# Reworking a nanobody against ClpS

The surface this nanobody covers on ClpS, the ATP-dependent Clp protease adapter protein from Nitrosomonas eutropha, is a patch of largely hydrophobic strands bordered by helices and loops carrying charged side chains.

Target sequence: MAANNRNPESVIEKGKTRLTPPPLYKVILINDDFTPMDFVVKVLRHFFFMDEEMATRIMLKIHTEGAGICGTYPGDIAATKVQQVNEFSKQNQHPLMCVMEKE

Starting nanobody: QVQLQESGGGLVQPGGSLRLSCAASGFTLSDYLTYWVRQAPGEGREWVSVITASGGFTYYADSVKGRFTIARDNVKNTLYLLMDSLKSDDTAVYYCAAIRFTGPLGPGNVHWGQGTQVTVSS

In silico complex, binder last:
Amino acid sequence: MAANNRNPESVIEKGKTRLTPPPLYKVILINDDFTPMDFVVKVLRHFFFMDEEMATRIMLKIHTEGAGICGTYPGDIAATKVQQVNEFSKQNQHPLMCVMEKE
Amino acid sequence: QVQLQESGGGLVQPGGSLRLSCAASGFTLSDYLTYWVRQAPGEGREWVSVITASGGFTYYADSVKGRFTIARDNVKNTLYLLMDSLKSDDTAVYYCAAIRFTGPLGPGNVHWGQGTQVTVSS
Repeated sequence: MAANNRNPESVIEKGKTRLTPPPLYKVILINDDFTPMDFVVKVLRHFFFMDEEMATRIMLKIHTEGAGICGTYPGDIAATKVQQVNEFSKQNQHPLMCVMEKE
Repeated sequence: QVQLQESGGGLVQPGGSLRLSCAASGFTLSDYLTYWVRQAPGEGREWVSVITASGGFTYYADSVKGRFTIARDNVKNTLYLLMDSLKSDDTAVYYCAAIRFTGPLGPGNVHWGQGTQVTVSS
């Protein structure tokens, strides 16, 4: 929900007055048929702090629907998780892709 | 009727170019995260490229980065994949997909196309 009050900012030294809450971003995993399912579960548990039951549920959702939301975060945190997951996947020679989208 | 329809595939020589189109009907494509997936003969599906619903972020598989470009035309309600510098390894059926989430645990509203064949061969 955006705040309705705002400052007339054009005269002041381009101040960054923030009148609305920071936007949130969905962090999303994209399915592929090459990444092992247990690796996807490991990613969900390690980077998104899911227990095994939730991680398995989300992994199956990703598998059946083609993509799935792993969490929702402010932009800096979302970007960090995307980078960490993608780097981890590359280090383990898996094509698993993590992306972010504004909510 | 909700539908995604791919077109623009065909036979092309190595080094050539193709533009794939994915026309959406029955829903607004810009409300969806949209992406291209490909499946080579006898292999699993591989994601190729992703564009967010807002269009603010685009993503590419390492195997196509620098050669392929994803784009979306919201007026025509069509997703594109511009493929340059094609190699034999790009031979596959290409599918477009669109998904909109109703929440982290809610069912996704997912649509898939029927696929278009791309063959890169001399």

However plausible they look, all structures and binding effects here are computed, not measured. Each step modifies the current lead, the best design so far, and is compared with it. Numbering runs sequentially along each chain rather than by an antibody scheme, and residues are the binder's unless labelled target or ClpS.

## Step 1: tyrosine 35 to threonine, proline 104 to methionine, valine 110 to asparagine

Predicted binding is weaker, so the starting design stays. There, Tyr35 hydrogen-bonds to the backbone of target Gly66, while Pro104 and Val110 rest on target Ile69 and Glu65. Threonine may be too short for that bond, but the variant cannot be placed reliably.

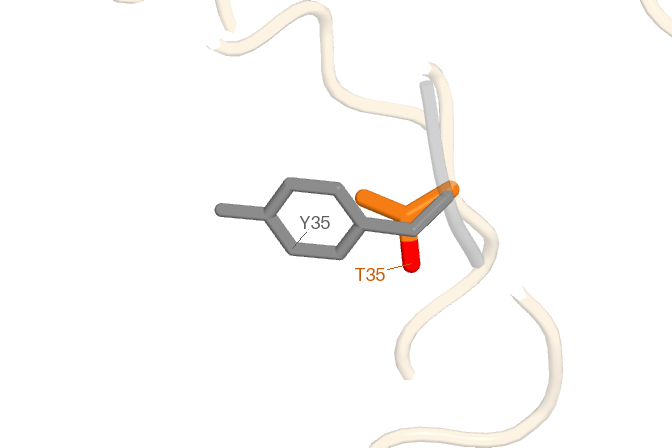
Tyrosine 35 to threonine, with the old side chain gray and the new orange; target residues, blue elsewhere, are too distant to appear. These views use one predicted model apiece and draw its polar contacts as dashes; the discussion ignores those that don't recur across predictions.

## Step 2: valine 50 to tryptophan, phenylalanine 57 to leucine, valine 110 to asparagine

Predicted binding is essentially unchanged, and nothing is kept. In the current lead, Val50 touches target Ile30 and Phe57 lies against target Tyr25 and Met100. The variant's placement is uncertain, so contacts cannot explain the tie.

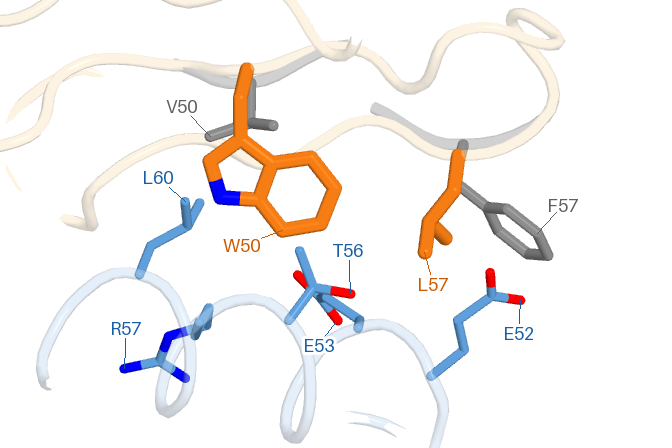
Phenylalanine 57 to leucine and valine 50 to tryptophan, with target Glu53, Thr56 and Arg57.

## Step 3: alanine 53 to serine, phenylalanine 57 to serine, leucine 105 to phenylalanine

Predicted binding is improved, making this the current lead. Ser53 keeps a backbone hydrogen bond to target Glu101 and adds one through its hydroxyl. Position 105 shifts from target Met54 to Ile58. Together these apparently outweigh losing Phe57's packing and Tyr35's hydrogen bond.

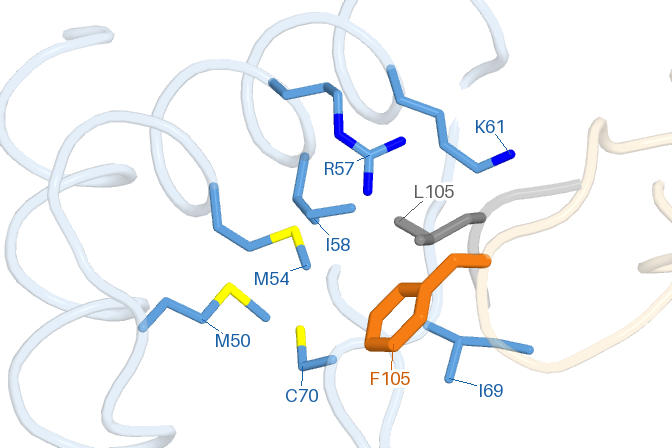
Leucine 105 to phenylalanine, with target Met54, Arg57 and Ile58.

## Step 4: phenylalanine 101 to valine, glycine 108 to alanine, valine 110 to asparagine

This set is expected to hurt badly and is dropped. Phe101, in CDR3, covers target Ile28, Ala67, Gly68 and Ile69. Valine probably cannot span that patch, though no dependable structure confirms it.

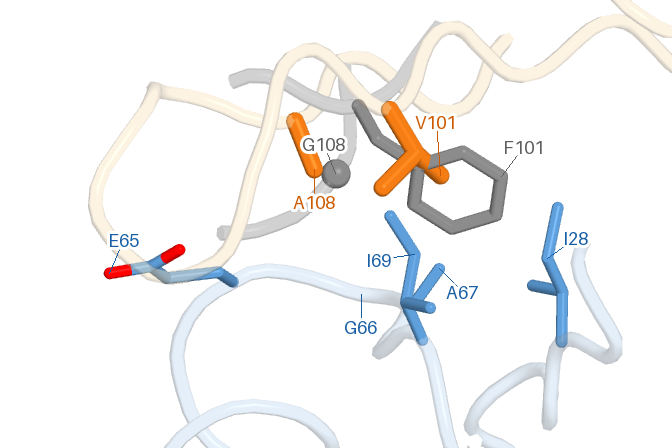
Phenylalanine 101 to valine and glycine 108 to alanine, with target Ile28, Glu65 and Ile69.

## Step 5: phenylalanine 101 to valine, glycine 103 to serine, glycine 108 to proline

Predicted binding is much weaker, and the current lead stands. Gly103 only grazes target Ile69, but Gly108's backbone hydrogen-bonds to target Glu65. Proline has no amide hydrogen to donate, which may compound losing the ring. The new contacts are unresolved.

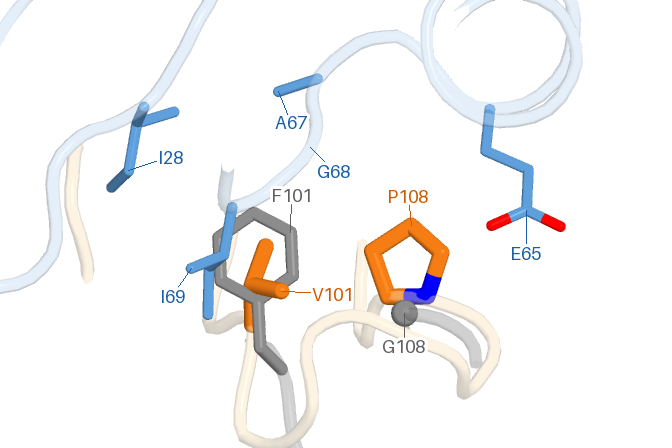
Phenylalanine 101 to valine and glycine 108 to proline, with target Ile28, Glu65 and Ala67.

## Step 6: phenylalanine 101 to isoleucine, phenylalanine 105 to leucine, glycine 108 to proline

With predicted binding sharply reduced, these changes are discarded. No trustworthy complex emerges. Leu105 already fits the starting design, so suspicion falls on proline beside target Glu65 and on isoleucine, hydrophobic but unable to mimic a flat ring.

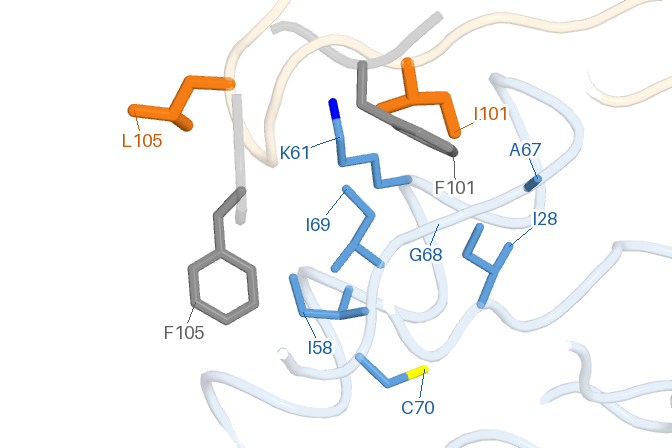
Phenylalanine 101 to isoleucine and phenylalanine 105 to leucine, with target Ile28, Ile58 and Ile69.

## Step 7: serine 53 to asparagine, isoleucine 99 to tyrosine, phenylalanine 105 to isoleucine

Far weaker predicted binding rules this out. Ile99 sits against target Glu65 and Ala67, where tyrosine may be too bulky. Ser53's hydroxyl and Phe105's ring also disappear, and what replaces their contacts is unclear.

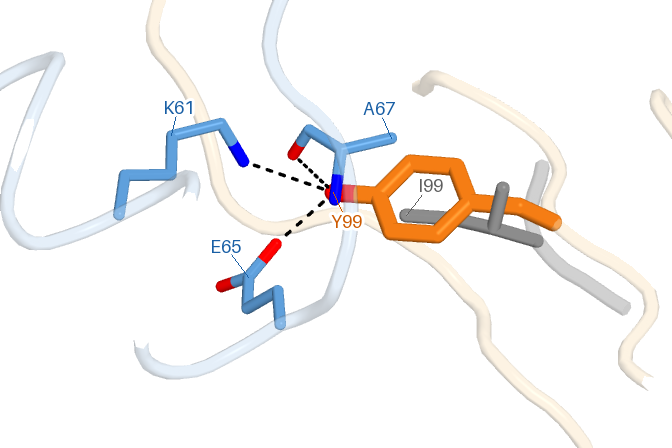
Isoleucine 99 to tyrosine, with target Lys61, Glu65 and Ala67.

## Step 8: serine 53 to asparagine, tyrosine 59 to tryptophan, glycine 108 to tyrosine

The combination is expected to hurt greatly and is set aside. Tyr59 lies on target Val99 and hydrogen-bonds to the backbone of target Met100. Tryptophan lacks that hydroxyl, and all three replacements add bulk, so crowding is plausible, although the geometry is uncertain.

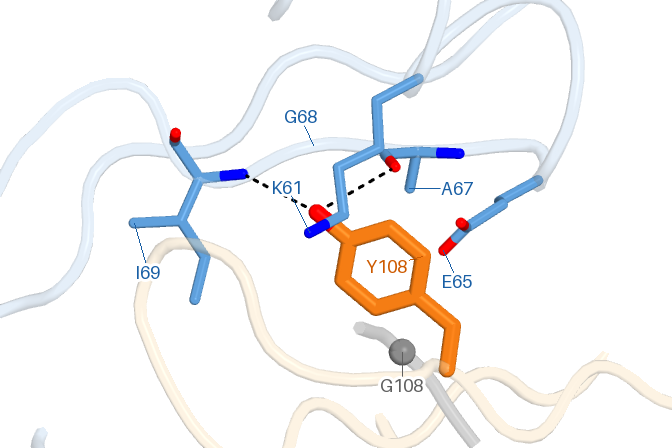
Glycine 108 to tyrosine, with target Lys61, Glu65 and Ile69.

## Step 9: leucine 33 to asparagine, phenylalanine 101 to tyrosine, glycine 103 to methionine

Predicted binding is greatly reduced, so the current lead remains. Leu33 and Gly103 only brush ClpS, whereas Phe101 lies firmly against it. An added hydroxyl may suit that nonpolar site poorly, but without a reliable structure any of the changes could be responsible.

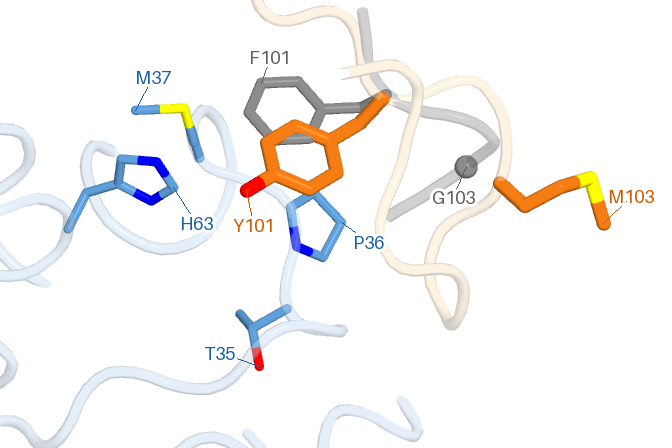
Phenylalanine 101 to tyrosine and glycine 103 to methionine, with target Pro36, Met37 and His63.

## Step 10: serine 53 to alanine, phenylalanine 101 to valine, glycine 108 to alanine

This variant has much weaker predicted binding and is dropped. It gives up both the hydroxyl that bonds to target Glu101 and the ring over target Ile28 and Ile69. Its placement is doubtful, but the starting design tolerates Ala53, so the ring seems the greater loss.

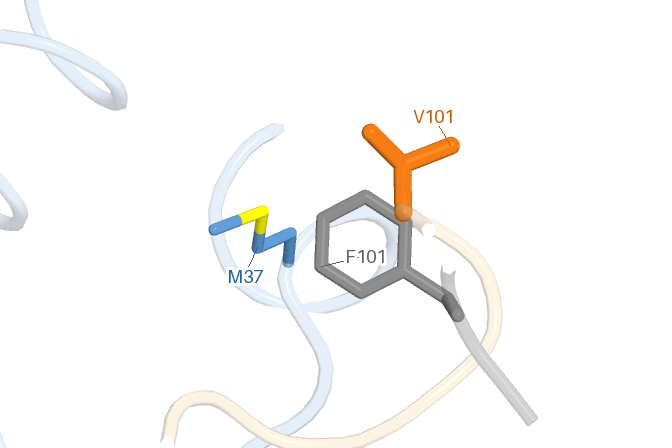
Phenylalanine 101 to valine, with target Met37.

## Step 11: serine 57 to phenylalanine, phenylalanine 105 to leucine, glycine 108 to alanine

Predicted binding is much stronger, and this becomes the current lead. Where Ser57 has no lasting contact, Phe57 again covers target Tyr25 and Met100. Leu105 meets target Met54 and Arg57 instead of Ile58. Ala108 retains the backbone bond to target Glu65 and may stiffen the loop. Restored aromatic packing is a likely contributor, though no change is isolated.

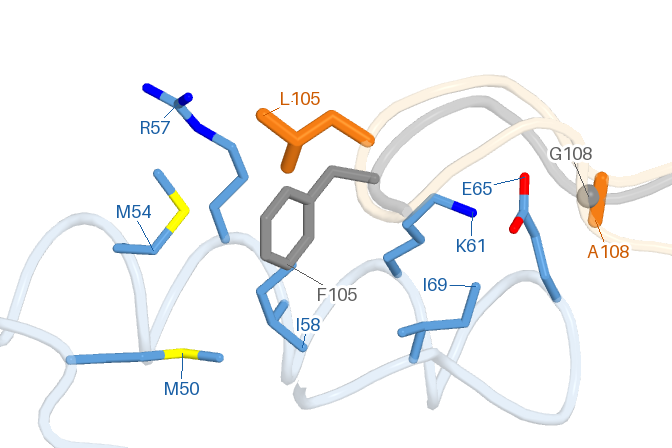
Phenylalanine 105 to leucine and glycine 108 to alanine, with target Met54, Arg57 and Glu65.

## Step 12: leucine 105 to phenylalanine, glycine 106 to serine, asparagine 109 to aspartate

These changes are expected to help slightly and are carried forward. Phe105 keeps leucine's contacts with target Met54 and Arg57 and also reaches target Ile58, perhaps covering the helix better. Ser106 preserves the backbone bond to target Lys61, and neither residue at 109 engages ClpS steadily.

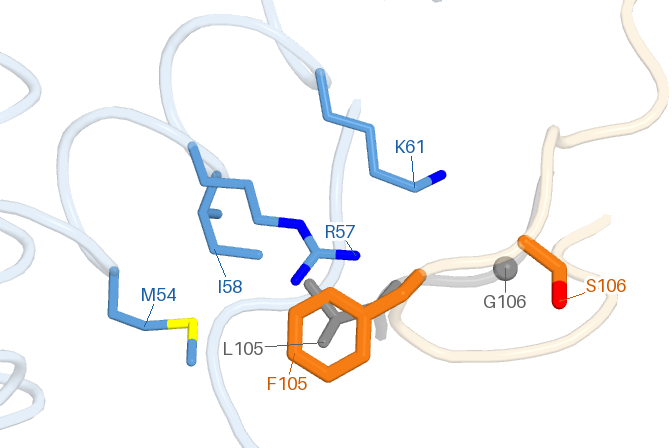
Leucine 105 to phenylalanine and glycine 106 to serine, with target Met54, Ile58 and Lys61.

## Step 13: serine 53 to tyrosine, phenylalanine 57 to tyrosine, phenylalanine 105 to tryptophan

Predicted binding is far weaker, and the set is rejected. Trp105 touches the same residues as phenylalanine. Tyr53 reaches target Lys102 but gives up the hydrogen bonds to target Glu101, while Tyr57 merely skims target Tyr25 and Met100. Asp62's salt bridge to target Lys90 and Ile99's contact with target Ala67 also vanish, suggesting that the extra bulk shifts the binder.

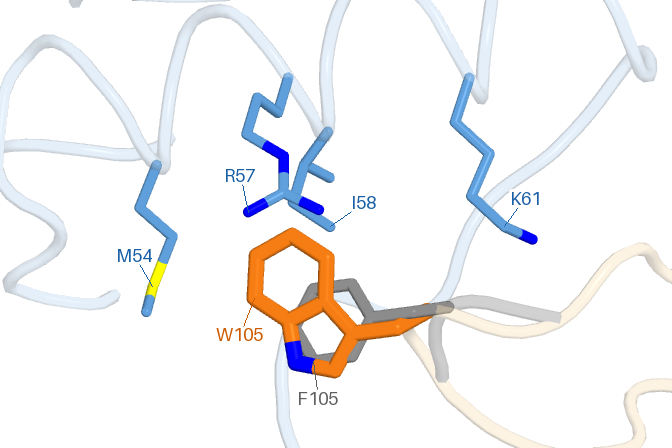
Phenylalanine 105 to tryptophan, with target Met54, Arg57 and Ile58.

## Step 14: serine 53 to alanine, phenylalanine 105 to leucine, valine 110 to leucine

A large reduction in predicted binding leaves the current lead in place. Ala53 keeps only the backbone bond to target Glu101, and Leu105 loses target Arg57. Phe57 also leaves its patch, and Leu33 parts from target Glu101. Closer packing of Leu110 on target Glu65 and a new bond from Ser54 to the backbone of target Lys102 apparently cannot compensate.

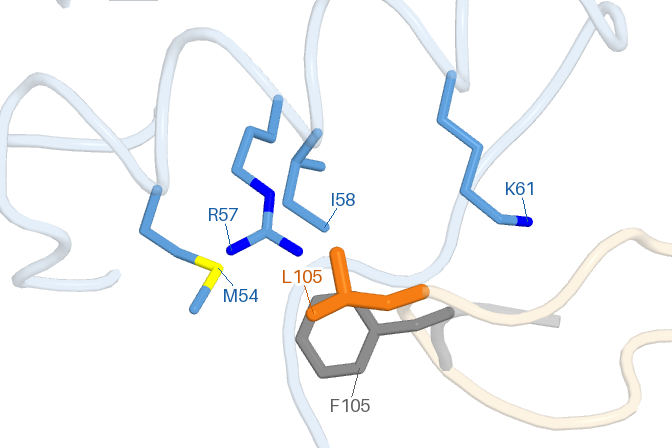
Phenylalanine 105 to leucine, with target Met54, Arg57 and Ile58.

## Step 15: leucine 33 to arginine, threonine 52 to arginine, phenylalanine 105 to glutamine

This trio is expected to hurt severely and is not kept. Leu33 and Thr52 both touch target Glu101. Arginines complement its charge but may not fit, and glutamine offers the target helix less nonpolar surface. The new arrangement is unresolved.

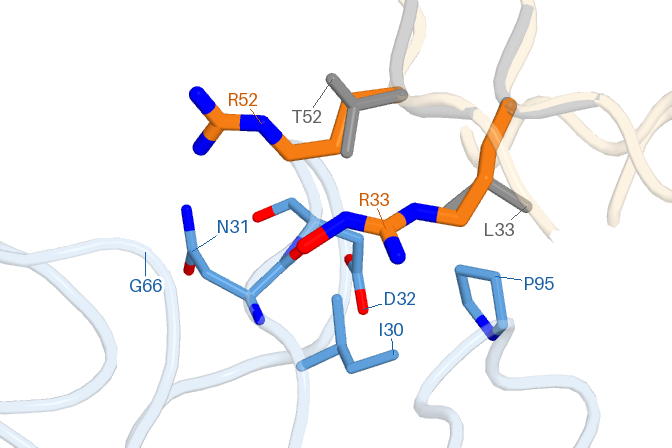
Leucine 33 and threonine 52 to arginine, with target Ile30, Asp32 and Pro95.

## Step 16: tyrosine 59 to phenylalanine, isoleucine 99 to serine, phenylalanine 105 to tyrosine

Predicted binding is much reduced, so the current lead holds. Phenylalanine at 59 lacks the hydroxyl that bonds to the backbone of target Met100, and serine offers target Ala67 less packing than isoleucine. Both are plausible costs, unconfirmed by a dependable structure.

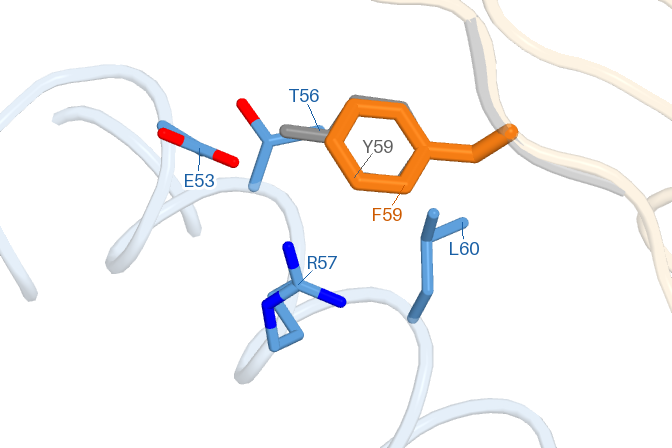
Tyrosine 59 to phenylalanine, with target Glu53, Thr56 and Arg57.

## Step 17: phenylalanine 101 to valine, alanine 108 to proline, valine 110 to leucine

The result is far weaker predicted binding, and nothing carries over. The binder's position is uncertain, but as in step 5, it probably misses both the ring over the target strands and the backbone bond to target Glu65.

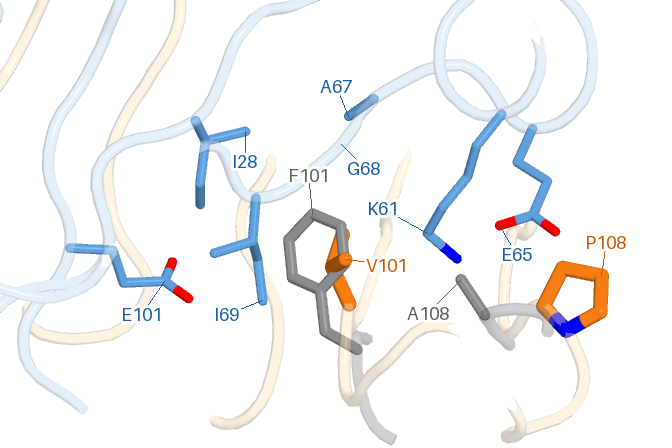
Phenylalanine 101 to valine and alanine 108 to proline, with target Ile28, Glu65 and Ile69.

## Step 18: tyrosine 59 to leucine, phenylalanine 105 to aspartate, alanine 108 to tyrosine

Expected to hurt heavily, these changes are discarded. Leucine cannot reproduce Tyr59's hydrogen bond, and aspartate would put a charge against nonpolar target Met54 and Ile58. This is inferred from the old contacts, since the new ones are unreliable.

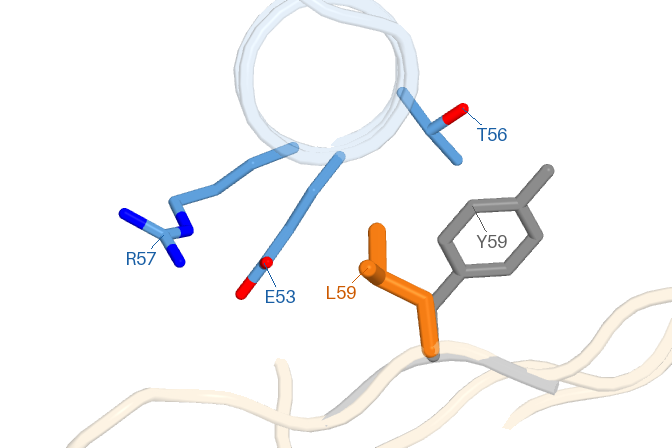
Tyrosine 59 to leucine, with target Glu53, Thr56 and Arg57.

## Step 19: leucine 33 to histidine, threonine 52 to histidine, phenylalanine 57 to aspartate

Predicted binding is sharply reduced, and the current lead is retained. No convincing complex results. The histidines may crowd target Glu101, while aspartate seems a poor substitute for a ring against target Tyr25 and Met100.

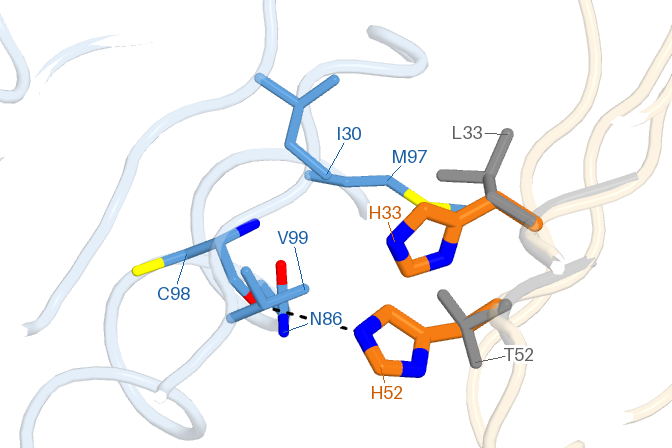
Threonine 52 and leucine 33 to histidine, with target Ile30, Met97 and Val99.

## The resulting design

The best design comes from step 12: QVQLQESGGGLVQPGGSLRLSCAASGFTLSDYLTYWVRQAPGEGREWVSVITSSGGFTYYADSVKGRFTIARDNVKNTLYLLMDSLKSDDTAVYYCAAIRFTGPFSPADVHWGQGTQVTVSS

It differs from the start by alanine 53 to serine, leucine 105 to phenylalanine, glycine 106 to serine, glycine 108 to alanine and asparagine 109 to aspartate. Its predicted binding is much stronger than the starting design's, with moderate confidence in the modelled interface.

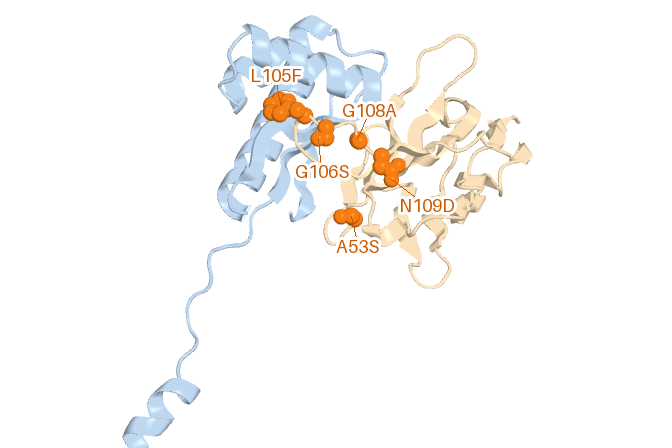
The final complex, with ClpS pale blue, the binder pale orange and changed side chains as orange spheres.

## What ClpS wants from a binder

The predictions favor aromatic rings on the target's strands: Phe101 over target Ile28 and Ala67 through Ile69, Phe57 on target Tyr25 and Met100, and Tyr59 on target Val99 with its hydroxyl bonding to the adjacent backbone. On the target helix, position 105 suits phenylalanine or leucine, with a tentative edge for phenylalanine.

Near the target's glutamates they favor compact hydrogen-bonding residues: Ser53 at target Glu101 and the Ala108 backbone at target Glu65. The framework also contributes through positions never varied here, with Arg45 and Asp62 forming salt bridges to target Asp33 and Lys90, and Trp47 resting on target Ile30 and Met97.

The predictions disfavor replacing Phe101, Tyr59 or Ile99, putting proline or tyrosine at 108, adding polar groups at 105, and bringing bulky side chains to 33, 52 or 53. Because every step combines changes, these are patterns across variants rather than proven effects of single residues.